Biochemist: The target is a response regulator from Betaproteobacteria, possibly a single domain of it.

Target sequence: MKIFLVEDSEVILVHLRHIVSEMPGAVVLGEANRQDDAVAGIAVTRPDVVILDLGLAQGNGIEVLRHVRPLQPALRFIVLSNKTAEQYRNRCLDLGAHLFLDKARDLENLPRHLAALEVRPAN

Starting minibinder: MRKRKISKEFREAKREFNAAYFALAAAINAGDARPEIYERYYKAKEKYERVLRKEFPPEEVRRVIRSYEQGVAEIAREARRRRRRRRR

This is the structural model for those sequences.
């Protein structure tokens, strides 16, 4: 499983790298903390999964989802956000995010969610 | 999670490294990763690792370095697989 991390917090990135390092067959292909760098990086690294924070150093994560998701139909987005208001969840899901997760509650469950993506190959 | 104070130097070095890394990834995927693109990548990587060592504990530095090294290796492996499939 090839993972791309879109996250501005270095503290969260340390944790995400640790989670991925404990998953057999998983690798981080790249990271970005800006909207423009995320869009460019995802295009050239071609991940299977993007773990997406909505709050970025430049731009926002909803725009990353909006620009990338239609161009890469097989790419799965897991939104991992402190912004848990229903309007953000609904917007991300309408744009085709696979999951919307709460950083405070769901971070420790992220390995389970990633493993579930592996079990569901092509249609 | 406790917030960590992140210097401007770190953010600049990381962004320069990411740009070089993504350029290398694109070149590997195109089958055209020439020595100049590798040199740019290693120069940016060296600068980024210096800043990492100044601002982060050794175990975190090692984890970051491992992460990017695994990423490049996976991109190269995948590019080789795609080339083999096209030949068959």
């Amino acid at each position: 499983m090839k993972i791309f991390l879109v996250e501005d917090s270095e503290v969260i990135l340390v944790h995400l790298r640790h989670i991925v390092s404990e998953m057999p067959g998983a690798v981080v292909l790249g990271e970005a903390n800006r909207q423009d760098d995320a869009v460019a990086g995802i295009a050239v690294t071609r991940p299977d999964v993007v773990i997406l924070d909505l709050g970025l150093a430049q731009g926002n994560g909803i725009e990353v989802l909006r620009h990338v998701r239609p161009l890469q139909p097989a790419l799965r987005f897991i939104v991992l956000s402190n912004k848990t208001a229903e309007q953000y969840r609904n917007r991300c899901l309408d744009l085709g995010a696979h999951l919307f997760l709460d950083k405070a509650r769901d971070l420790e469950n992220l390995p389970r969610h990633l493993a579930a993506l592996e079990v569901r190959p092509a249609n | 999670m406790r917030k960590r104070k992140i210097s401007k130097e770190f953010r600049e070095a990381k962004r320069e490294f990411n740009a070089a890394y993504f350029a290398l990834a694109a070149a590997i995927n195109a089958g055209d990763a020439r020595p100049e693109i590798y040199e740019r990548y290693y120069k940016a990587k060296e600068k980024y690792e210096r800043v990492l060592r100044k601002e982060f504990p050794p175990e975190e530095v090692r984890r970051v370095i491992r992460s990017y090294e695994q990423g490049v290796a996976e991109i190269a492996r995948e590019a080789r697989r795609r080339r083999r499939r096209r030949r068959r």

The structures and binding changes we discuss come from computational prediction, not laboratory measurement.

What does V61A/Q70E do to the binder?

Structural biologist: It is predicted to strengthen binding, and becomes the template. Both positions lie in helix 3. Position 61 has no lasting target contact before or after, and E70, like Q70, only grazes the target's V27. Elsewhere, binder F56 and V64 settle against target V14, and binder S67 gains a hydrogen bond to target R17, while a few other contacts disappear. Any benefit seems indirect.

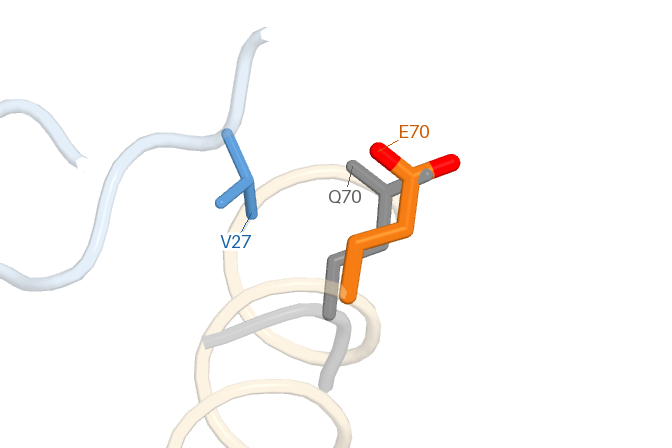
Q70E beside target V27, with the old side chain gray, the new one orange and target residues blue. Here and below, any dashes link polar atoms that lie close in one sampled model; only those that persist from model to model count as bonds in the text.

Biochemist: What about K14I/Y21I, in helix 1?

Structural biologist: The modelled interface deteriorates sharply, with no reliable placement of the binder. In the template, K14 forms salt bridges with target E10 and E31, while Y21 rests on target L29 and hydrogen-bonds to its backbone. Isoleucine offers neither a charge nor a hydroxyl, so either loss could be responsible.

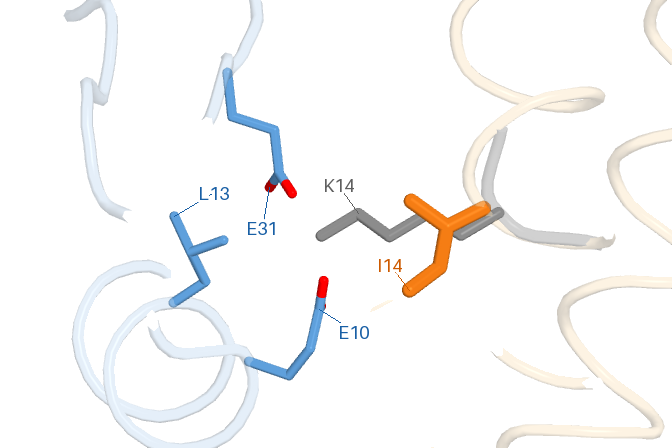
K14I, superimposed on the template's pose, with target E10, L13 and E31.

Biochemist: And Y68F/E74Y, in helix 3?

Structural biologist: Predicted binding is reduced. Y68 hydrogen-bonds to target R17 and E31, whereas F68 merely brushes E31. Y74 keeps E74's contacts with target K2 and L29 but loses V27, and binder E78 loses its salt bridge to K2. Weaker charge pairing around that lysine may contribute.

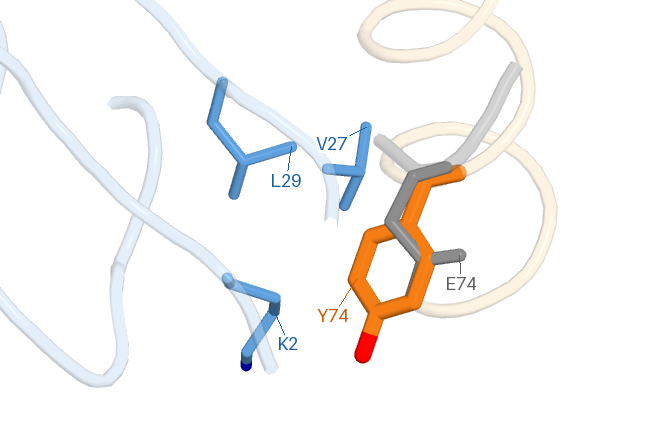
E74Y with target K2, V27 and L29.

Biochemist: How does I6Y/R63E fare?

Structural biologist: Predicted binding is essentially unchanged, so the template stays. Y6, in a loop, lies against target E10 as I6 did. In helix 3, E63 keeps R63's hydrogen bond to target H18 and adds one to S21. Histidine can donate or accept hydrogen bonds, which may explain why either charge fits.

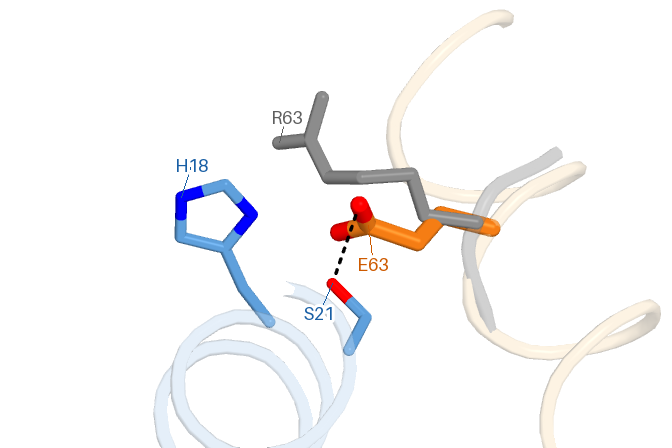
R63E with target H18 and S21.

Biochemist: What happens with A25L/V64I?

Structural biologist: This candidate is disfavored by the calculation. In helix 1, L25 reaches target V44 better than alanine did, but in helix 3, I64 leans on target R17 instead of V14. Binder Y68 also loses its hold on target E31, and binder E74 on target V27. The extra bulk may disturb the neighbors' fit.

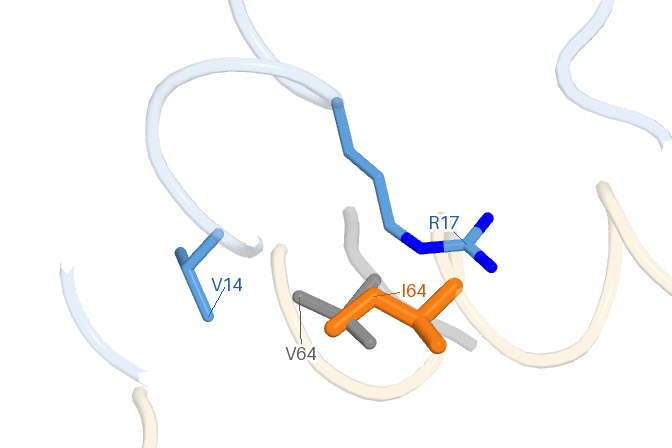
V64I with target V14 and R17.

Biochemist: What about N18L/Y68F?

Structural biologist: The modelled interface improves, and this becomes the template. In helix 1, N18 had no persistent contact, and L18 lightly touches target E31. F68 gives up the tyrosine's hydrogen bonds but still lies against target R17 and E31, while binder F22 gains contact with target G30. The hydroxyl therefore looks dispensable here. Since Y68F also appeared in a disfavored candidate, its partner replacement seems to matter, and the credit goes to the pair.

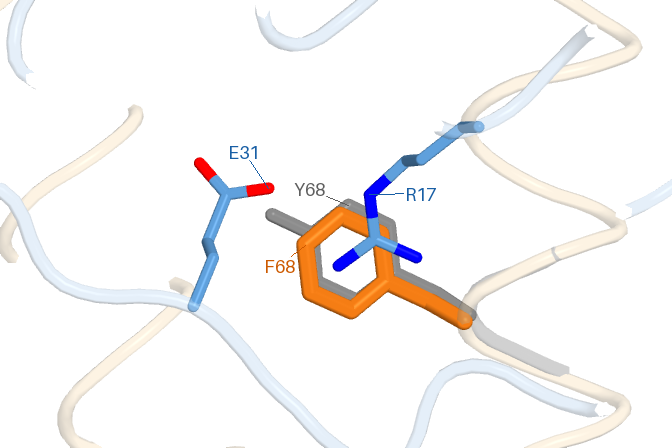
Y68F with target R17 and E31.

Biochemist: What does K14H/E70F do?

Structural biologist: It is expected to reduce affinity greatly. H14 hydrogen-bonds to target E31, but the lysine's salt bridges to E10 and E31 are gone. F70 only skims target V27, as E70 did. Histidine is shorter and usually uncharged, so I suspect position 14, although the replacements are not separated.

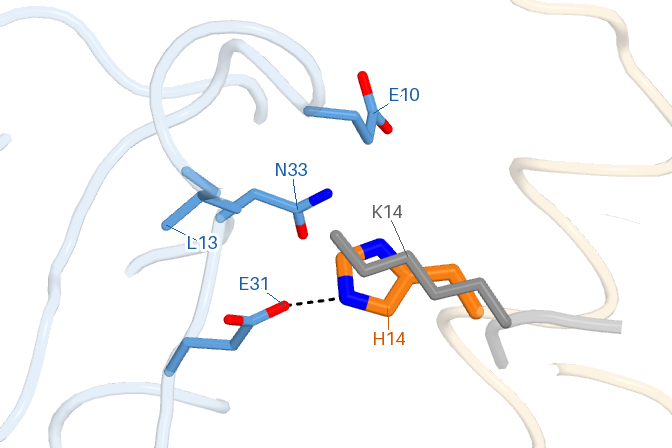
K14H with target E10, L13, E31 and N33.

Biochemist: And R2K/A26R?

Structural biologist: The calculation shows no real preference, and the template stands. Binder position 2, in a loop, makes no regular target contact with either residue. R26, in helix 1, meets target V44 more fully than alanine did, but binder F22 loses target G30. There seems to be room for a long side chain at 26, without evident reward.

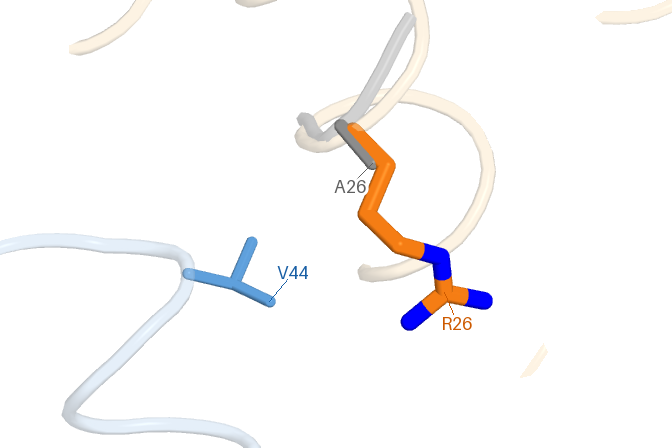
A26R beside target V44.

Biochemist: How about N29R/I75Y?

Structural biologist: It is predicted to weaken binding severely, leaving the binder's position uncertain. The template's N29, in helix 1, hydrogen-bonds to the backbone of target V44, and I75, in helix 3, sits lightly against target L29 and T45. Both replacements are larger, so crowding is plausible, as is loss of the asparagine's hydrogen bond.

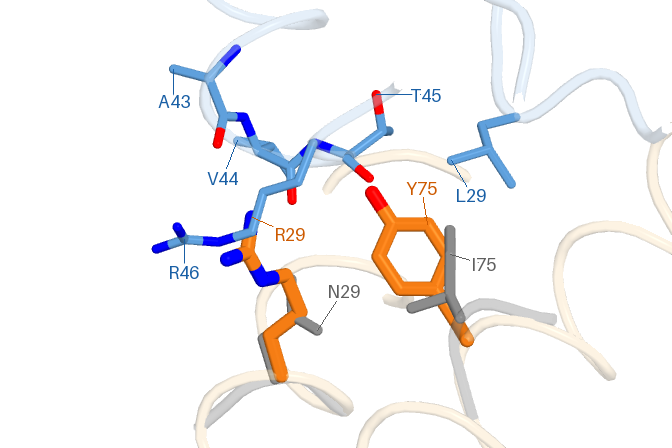
I75Y and N29R, superimposed on the template's pose, with target L29, A43, V44, T45 and R46.

Biochemist: What comes of K14L/S67Q?

Structural biologist: Predicted binding is greatly reduced, and no dependable binding arrangement emerges. Leucine is nonpolar and cannot pair with the target's E10 and E31. In helix 3, the small S67 hydrogen-bonds to target R17, and a longer glutamine may not fit the same space.

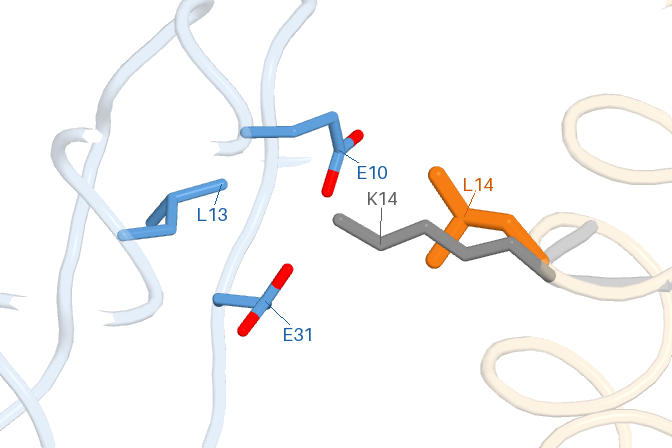
K14L, superimposed on the template's pose, with target E10, L13 and E31.

Biochemist: And K14G/A26L?

Structural biologist: The calculation strongly disfavors it and cannot place the binder with confidence. Glycine removes the side chain that bridged the target's glutamates, and tends to destabilize helices. L26 replaces an alanine that just reached target V44, where arginine was tolerated. Every K14 replacement so far accompanies a large predicted loss, which implicates the missing charge, though none occurs alone.

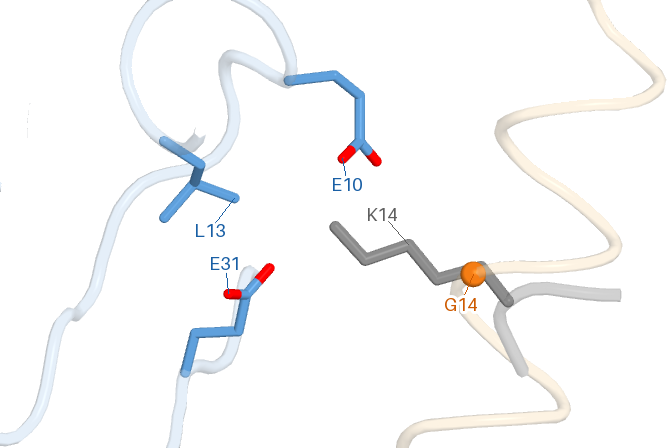
K14G with target E10, L13 and E31.

Biochemist: What does F22Y/A26R give?

Structural biologist: Predicted affinity stays about level, so neither is kept. F22, in helix 1, nestles against target F4, G30, G41 and T45. Tyrosine retains these contacts except G30, and adds a hydrogen bond to the backbone of target E31. R26 again lies on target V44.

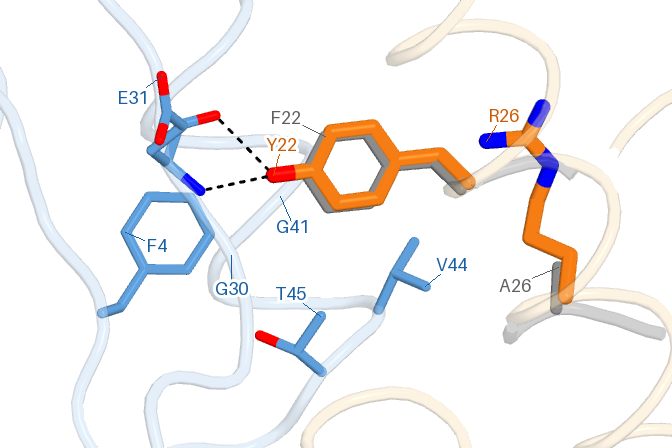
F22Y and A26R with target F4, G30, E31, G41, V44 and T45.

Biochemist: And F22Y/R53K?

Structural biologist: Predicted binding is again about the same, and the template remains. Y22 makes the same contacts, while position 53, in helix 2, has no stable target contact as arginine or lysine. Either aromatic ring seems to serve at 22. The new hydrogen bond may only repay the cost of taking a hydroxyl out of water.

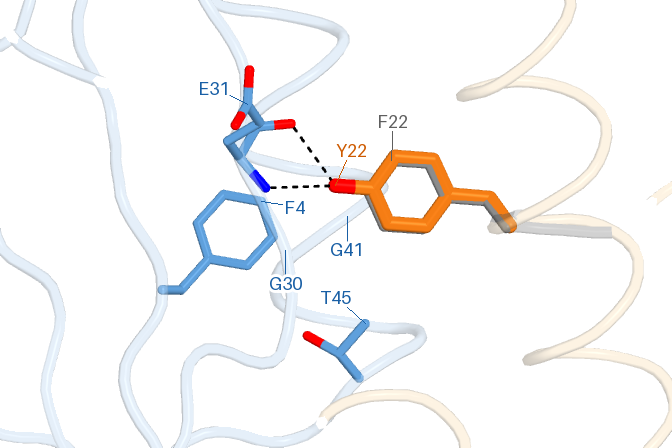
F22Y with target F4, G30, E31, G41 and T45.

Biochemist: What about R4F/E60K?

Structural biologist: The modelled interface is no better or worse, so we keep the template. The binder's new F4, in a loop, grazes target V11, where arginine had no consistent contact. K60, in helix 3, lies closer against target V14 than glutamate did. Beside a nonpolar valine, the sign of the charge may matter little.

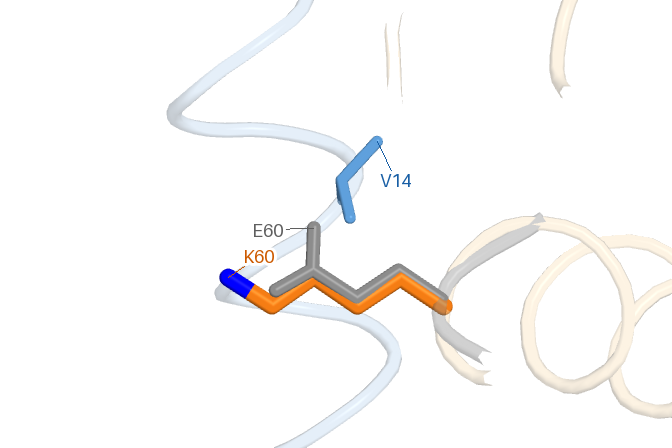
E60K beside target V14.

Biochemist: How does F22S/I75T do?

Structural biologist: It is expected to reduce affinity drastically, with no trustworthy placement on the target. Serine cannot fill the space that the ring occupied against target F4, G30, G41 and T45, and threonine is smaller and more polar than the isoleucine near target L29 and T45. Losing the ring is the likelier cause, given its more extensive packing, but both could contribute.

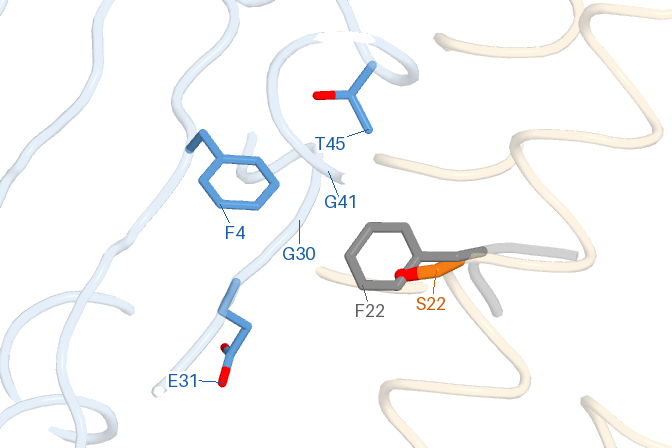
F22S with target F4, G30, E31, G41 and T45.

Biochemist: And E60D/E74R?

Structural biologist: The modelled interface deteriorates markedly, and the binder shifts. E74 lay against target K2, V27 and L29, whereas R74 ends up at target E10. D60 leaves target V14 for a salt bridge with K2. Binder F22, R63 and V64 lose contacts with target G30, H18 and V14, respectively. Repulsion between arginine and K2 may drive the rearrangement.

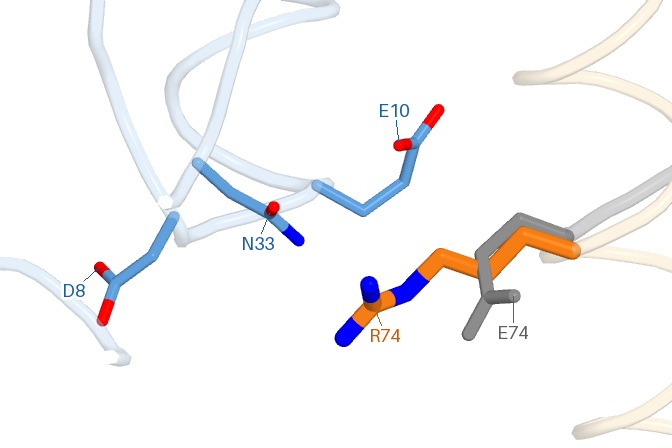
E74R with target D8, E10 and N33, the template binder superimposed on the new pose.

Biochemist: Which design comes out best overall?

Structural biologist: The one carrying N18L/V61A/Q70E/Y68F. It is predicted to bind much more strongly than the start, with a confidently modelled interface.

Final minibinder: MRKRKISKEFREAKREFLAAYFALAAAINAGDARPEIYERYYKAKEKYERVLRKEFPPEEARRVIRSFEEGVAEIAREARRRRRRRRR

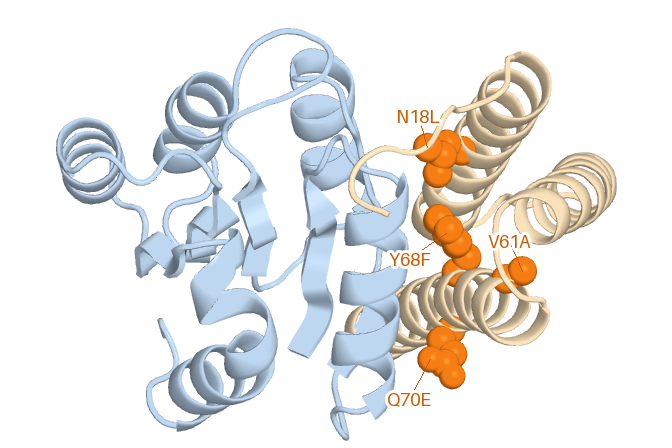
The final complex, with the target pale blue, the binder pale orange and side chains that differ from the start as orange spheres.

Biochemist: So what does this target want from a binder?

Structural biologist: The predictions favor a lysine at binder position 14, between target E10 and E31, and an aromatic ring at 22, against target F4, G41 and T45. Binder Y21 and N29 hydrogen-bond to the target backbone at L29 and V44, and look worth preserving.

Along helix 3, the favored design has valine at 64 on target V14, serine at 67 and phenylalanine at 68 against target R17, and glutamates at 74 and 78 by target K2. Position 63 tolerates arginine or glutamate as a hydrogen-bond partner for target H18. Binder I6, F10 and F56 add packing around target E10.

The predictions argue against uncharged residues at 14, a small polar one at 22, tyrosine or arginine at 74, and extra bulk at 29, 67 or 75. Because the replacements came in pairs, these single-position preferences remain inferences.